# Nanobody substitutions against a HigA family antitoxin

The target is a HigA family addiction module antitoxin from Rosenbergiella epipactidis, possibly just one domain of it. The binding site is mostly helical, with adjoining loops, and mixes hydrophobic and acidic side chains.

Target sequence: MSVMRNTPHPGRYIEEERAYLDISVQELANALGVPTIEITQLIEERISLTPDMARRLANVIGSTPEMWMRLNHSHRSKRT

Starting nanobody: QVQLVESGGGSVQAGGSLRLSCAASGKTVNDLNFGWFRQAPGKEREGVAALLPIFDKAYYADSVKGRFTVSLDNAKNTVYLQMNSLKPEDTALYYCAAQSGTTRERFGTGAYDYWGQGTQVTVSA

Numbering is sequential along each chain rather than by an antibody scheme. All structures and binding effects here are computed, with no experimental measurements behind them.

The nanobody initially engages through CDR2 (Ile54, Phe55, Lys57, Tyr59) and CDR3 (Thr102, Arg104, Arg106). Each variant is compared with the baseline, the best design up to that point.

## 1. Positions 55 and 104

With leucine in place of Phe55 and isoleucine in place of Arg104, the variant is a poorer predicted binder. In the baseline, Phe55 rests in a hydrophobic patch formed by the target's Leu21, Ile23, Leu28, Ala31 and Val60. Arg104 makes a salt bridge to target Glu17 and hydrogen-bonds to Tyr20 through its backbone. The variant has no reliable pose, and either substitution could be responsible.

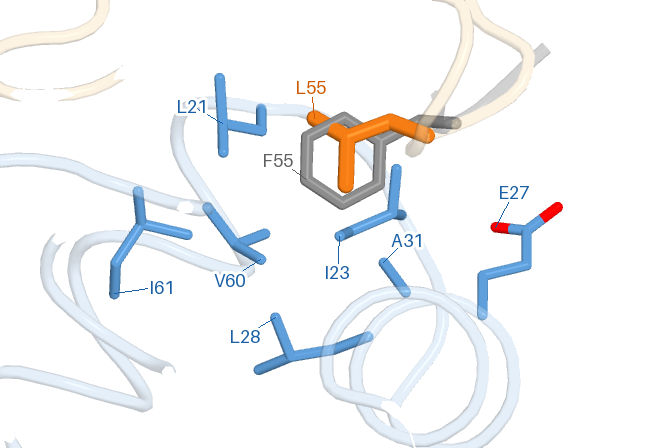
Leucine in place of Phe55 near target Leu21, Ile23, Leu28 and Val60, with the old side chain gray, the new one orange and target residues blue. Each close-up shows one of several predicted models, with close polar atoms joined by dashes; the discussion ignores those that don't recur across predictions.

## 2. Position 106

Leucine in place of Arg106 gives a better predicted binder. Both side chains lie against target Tyr20, but with leucine the backbone also hydrogen-bonds to that residue. A compact hydrophobic group plausibly suits the aromatic ring better than a long, charged one. Although the binder's Lys57 loses contact with target Ile23, Leu106 joins the baseline.

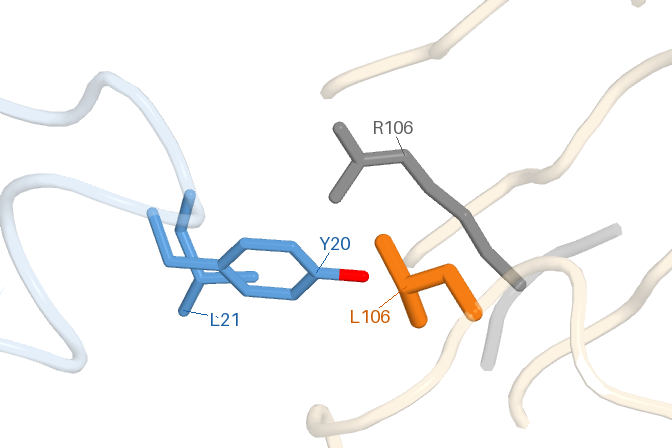
Leucine in place of Arg106, beside target Tyr20 and Leu21.

## 3. Position 55

Isoleucine in place of Phe55 makes a poorer predicted binder, with no dependable pose. Hydrophobicity alone is evidently not enough: the smaller, β-branched side chain probably cannot span the target patch from Leu21 to Val60 as the ring does.

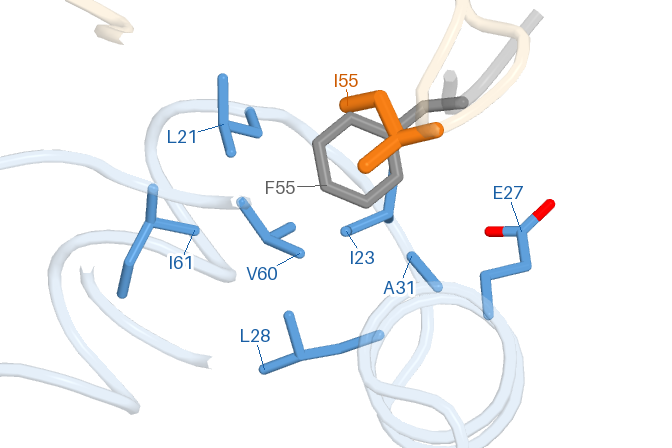
Isoleucine in place of Phe55, with target Leu21, Ile23, Leu28, Ala31 and Val60.

## 4. Position 55

The variant with arginine in place of Phe55 is a far poorer predicted binder. Its placement is uncertain, but putting a charge among the target's nonpolar side chains would likely cost hydration while giving up the ring's close fit.

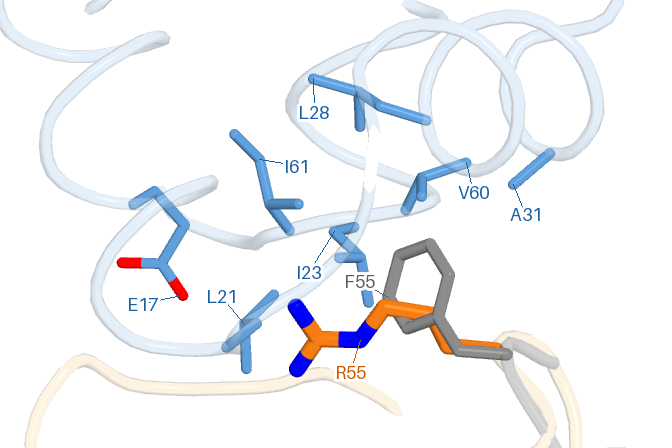
Arginine in place of Phe55, laid onto the baseline pose near target Leu21, Ile23, Leu28 and Val60.

## 5. Position 104

Methionine in place of Arg104 yields an about equally good predicted binder. The salt bridge to target Glu17 disappears, and methionine only grazes Glu17, Tyr20, Ile61 and Ser63. The binder's Phe55 also loses contact with target Leu21. The salt bridge therefore seems to add little, perhaps because water competes for both charges. The baseline keeps Arg104.

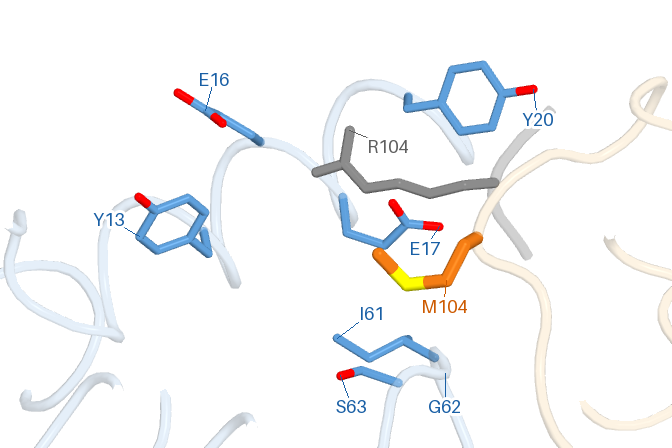
Methionine in place of Arg104, near target Glu17, Tyr20, Ile61 and Ser63.

## 6. Positions 101 and 106

Glutamate in place of Gly101, together with lysine in place of Leu106, produces a poorer predicted binder. Gly101 shares a backbone-to-backbone hydrogen bond with target Gly62, whereas glutamate merely brushes Asn59. Lysine keeps leucine's contacts with target Tyr20 and adds a hydrogen bond to its backbone. The lost bond at 101 may outweigh that gain, but the two effects cannot be separated.

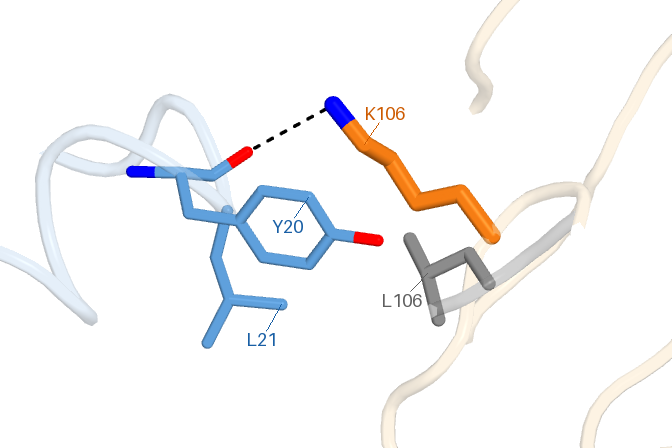
Lysine in place of Leu106, beside target Tyr20 and Leu21.

## 7. Position 106

With phenylalanine in place of Leu106, the nanobody is a poorer predicted binder. The ring still meets target Tyr20, and the binder's Arg104 now does too, but the backbone hydrogen bond from position 106 is gone. The bulkier side chain may shift the loop out of bonding position.

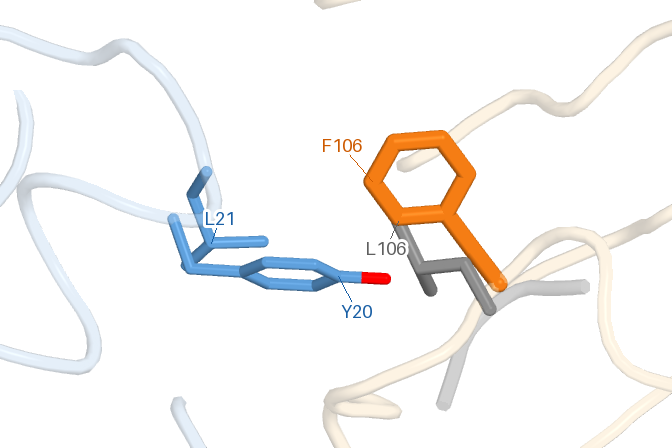
Phenylalanine in place of Leu106, next to target Tyr20 and Leu21.

## 8. Position 54

A poorer predicted binder results from phenylalanine in place of Ile54. Isoleucine contacts both Ala31 and Val60 on the target, while phenylalanine keeps only Val60. New contacts elsewhere, binder Leu52 with target Leu21 and binder Lys57 with target Ile23, do not compensate. This edge of the patch appears to suit the smaller, branched shape.

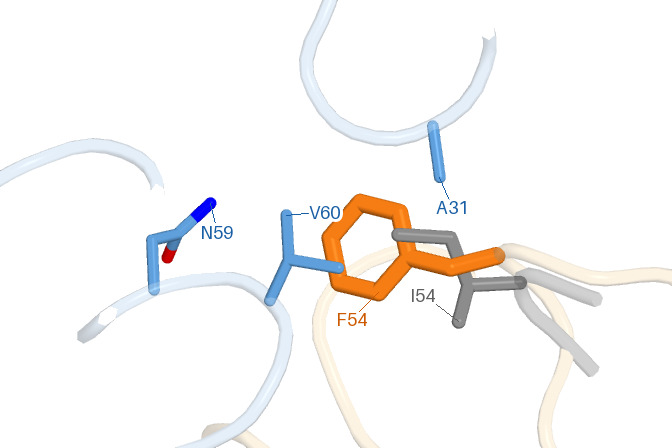
Phenylalanine in place of Ile54, with target Ala31, Asn59 and Val60.

## 9. Positions 55 and 105

Combining threonine in place of Phe55 with leucine in place of Glu105 gives a far poorer predicted binder, which cannot be placed with confidence. Glu105 has only marginal contact with target Tyr20 in the baseline. That makes the small, polar threonine in the hydrophobic patch the likelier cause, though it is not tested alone.

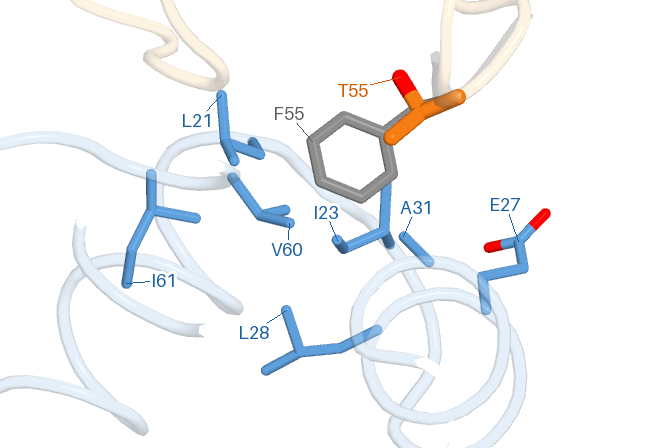
Threonine in place of Phe55, laid onto the baseline pose near target Leu21, Ile23, Leu28 and Val60.

## 10. Position 106

Proline in place of Leu106 leaves a far poorer predicted binder, without a trustworthy pose. Leucine offers target Tyr20 both a nonpolar side chain and a backbone hydrogen bond. Proline has no amide hydrogen to donate and restricts backbone angles, either of which could disrupt that arrangement.

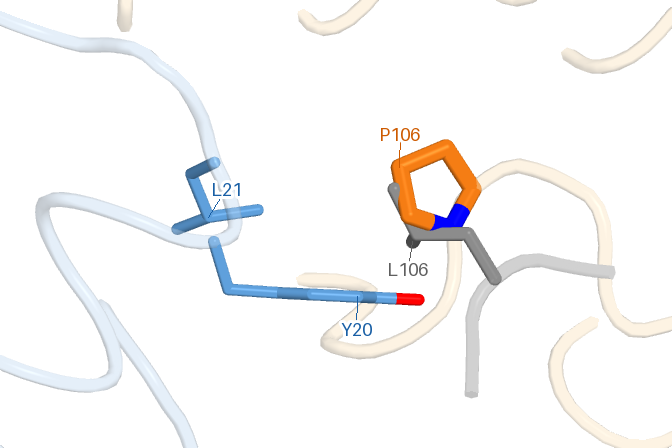
Proline in place of Leu106, beside target Tyr20 and Leu21.

## 11. Positions 55 and 103

The variant carrying methionine in place of Phe55 and aspartate in place of Thr103 is a far poorer predicted binder. Thr103 hydrogen-bonds to target Glu17 and the backbone of Ile61, and leans against Leu21. No convincing pose emerges for the variant. Aspartate could repel Glu17, and flexible methionine may fill the patch less well than a ring, so both are suspects.

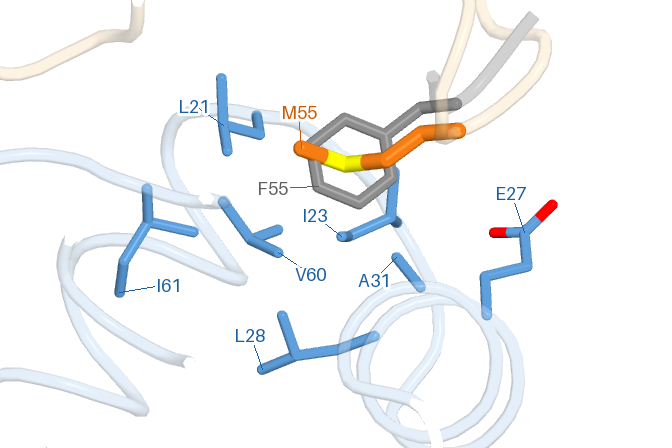
Methionine in place of Phe55, with target Leu21, Ile23, Leu28, Ala31 and Val60.

## 12. Positions 55 and 104

Tryptophan in place of Phe55 plus tyrosine in place of Arg104 makes a poorer predicted binder. Tryptophan holds the target's Ile23, Leu28, Ala31 and Val60 but loses Leu21. Tyrosine trades the Glu17 salt bridge for contact with target Leu21 and Ile61 and a hydrogen bond to the Val60 backbone. The retained pose is consistent with the patch favoring an aromatic ring, but the contacts do not clearly explain the decline.

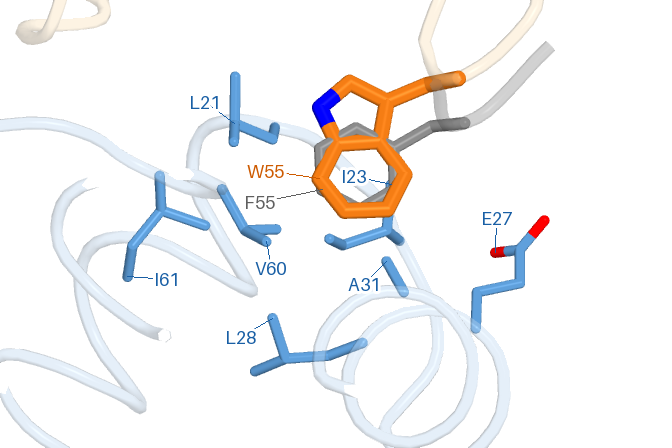
Tryptophan in place of Phe55, among target Leu21, Ile23, Leu28, Ala31 and Val60.

## 13. Positions 101 and 106

With serine in place of Gly101 and tyrosine in place of Leu106, the result is a poorer predicted binder. Tyrosine preserves the contact and backbone hydrogen bond with target Tyr20, and also reaches Leu21. However, serine has no lasting target contact, so the bond to Gly62 is lost, and the binder's Phe55 slips away from target Leu28. Those losses may outweigh the added contact.

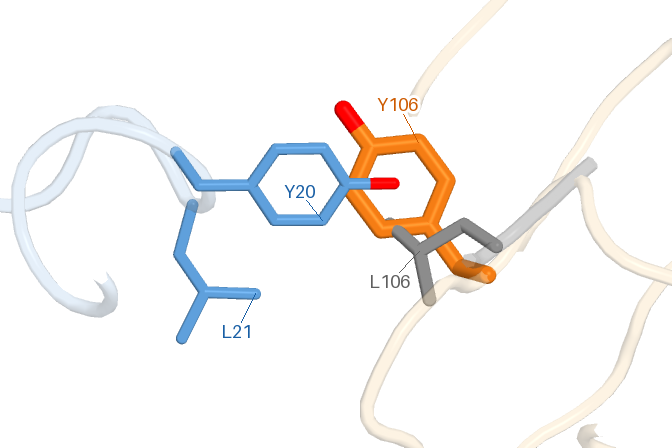
Tyrosine in place of Leu106, next to target Tyr20 and Leu21.

## 14. Positions 102 and 103

Glycine in place of Thr102 and valine in place of Thr103 together make a better predicted binder. In the baseline, Thr102 only skims target Ile61 and Gly62, whereas glycine forms a backbone-to-backbone hydrogen bond with Asn59. Valine gives up Thr103's hydrogen bonds and Leu21 contact, sitting loosely by target Glu17, Ile61 and Gly62.

The binder's Arg104 gains contact with target Gly62, while Phe55 loses Leu21. Glycine's flexibility may let CDR3 settle differently against the target backbone, but neither substitution can be credited alone. Both enter the baseline.

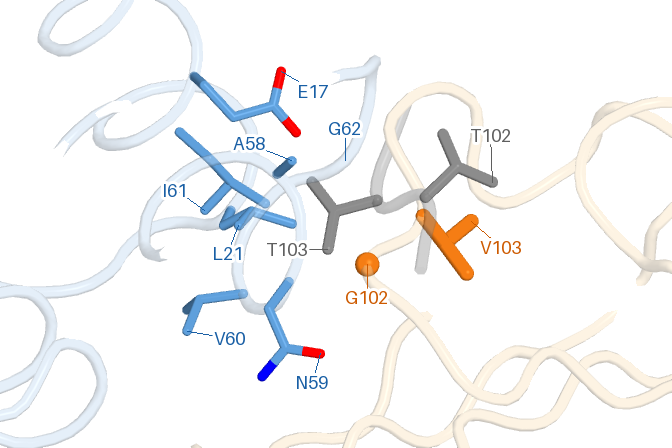
Glycine in place of Thr102 and valine in place of Thr103, near target Glu17, Asn59, Ile61 and Gly62.

## 15. Positions 101 and 104

Histidine in place of Gly101, paired with methionine in place of Arg104, yields a better predicted binder. In this baseline, Gly101 only brushes target Asn59, so it has little to lose, and histidine lightly touches Ala58 and Asn59. Where arginine rests against target Gly62, methionine nestles among Glu17, Gly62, Ser63 and Trp68.

Methionine made no real difference in variant 5, so the altered loop may now position it better, although histidine could also contribute. Both substitutions are carried forward.

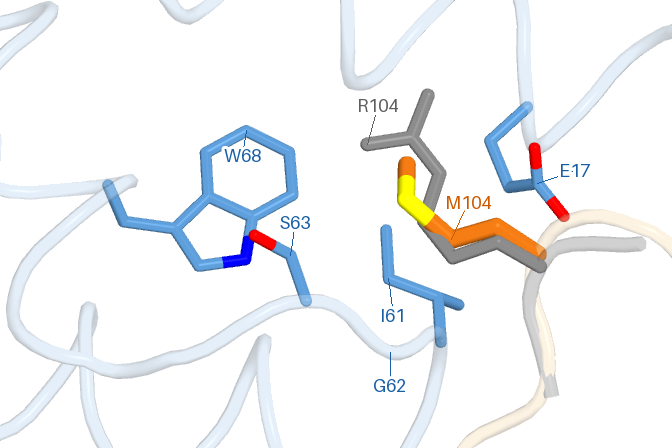
Methionine in place of Arg104, with target Glu17, Gly62, Ser63 and Trp68.

## 16. Positions 59 and 106

The nanobody with phenylalanine in place of Tyr59 and alanine in place of Leu106 is a far poorer predicted binder. Phenylalanine contacts target Tyr20 and Leu21 but, lacking the hydroxyl, loses the hydrogen bond to the Leu21 backbone. Alanine hardly reaches Tyr20, giving up leucine's backbone bond and its contact with Leu21.

Elsewhere, the binder's Phe55 exchanges target Leu28 for Leu21, His101 moves against target Asn59, and Gly102 loses a backbone bond to target Ala58. Weakening two neighboring anchors probably shifts the whole interface, though each one's share is unknown.

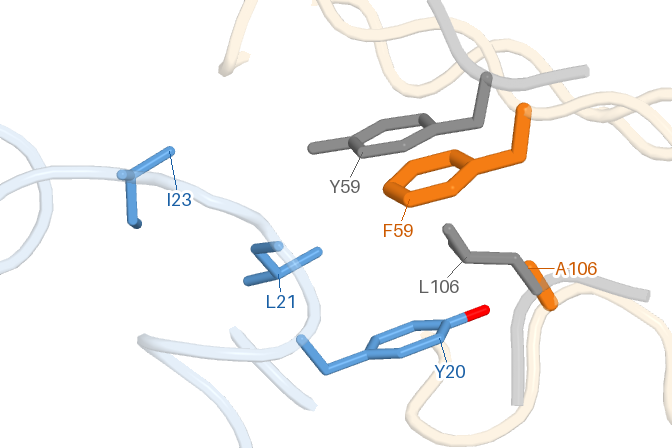
Phenylalanine in place of Tyr59 and alanine in place of Leu106, near target Tyr20, Leu21 and Ile23.

## 17. Position 103

Arginine in place of Val103 gives a far poorer predicted binder. Like valine, it has only slight contact with target Ile61 and Gly62, and it forms no salt bridge with Glu17. The damage appears next door: the binder's Gly102 loses its backbone bonds to target Ala58 and Asn59, and Met104 loses Ser63. A long, charged side chain here probably displaces the loop.

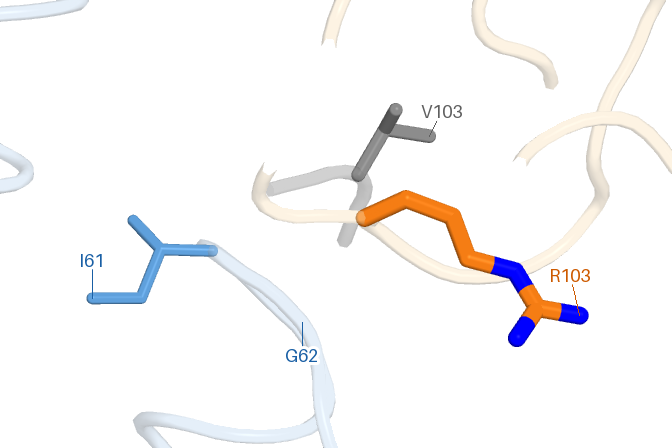
Arginine in place of Val103, beside target Ile61 and Gly62.

## What the predictions favor

The best design is variant 15, a far better predicted binder than the starting nanobody, with a confidently modelled interface. It carries His101, Gly102, Val103, Met104 and Leu106.

Final sequence: QVQLVESGGGSVQAGGSLRLSCAASGKTVNDLNFGWFRQAPGKEREGVAALLPIFDKAYYADSVKGRFTVSLDNAKNTVYLQMNSLKPEDTALYYCAAQSHGVMELFGTGAYDYWGQGTQVTVSA

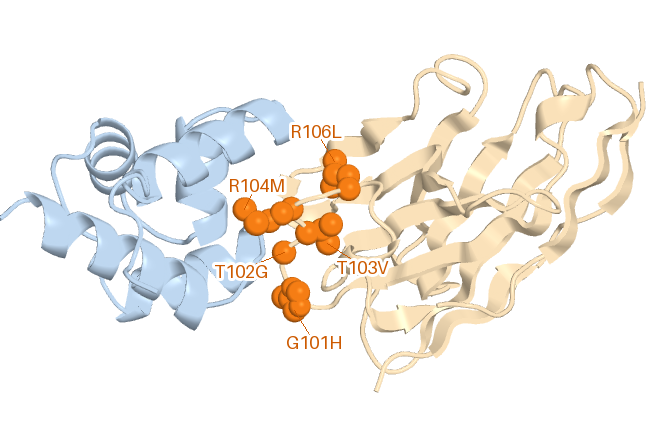
The final complex, with the target pale blue, the binder pale orange and side chains that differ from the start as orange spheres.

In CDR2, the predictions favor phenylalanine at 55, covering the target's Ile23, Leu28, Ala31 and Val60, with a branched aliphatic residue at 54 beside Ala31. Tyr59 supplies a ring and a hydroxyl for target Leu21. Lys57 keeps a salt bridge with target Asp22, though it is never varied.

In CDR3, they favor glycine at 102, bonding to the backbone of target Ala58 and Asn59, followed by a small, uncharged residue at 103. With that loop and His101, flexible, nonpolar methionine at 104 fits against target Trp68 and its neighbors, and no salt bridge to Glu17 is needed. Position 106 does best with leucine, which covers target Tyr20 and Leu21 while preserving the backbone hydrogen bond.

The predictions argue against nonaromatic residues at 55, phenylalanine at 54 or 106, proline at 106 and a charge at 103. They also discourage removing the Tyr59 hydroxyl and shrinking Leu106 together.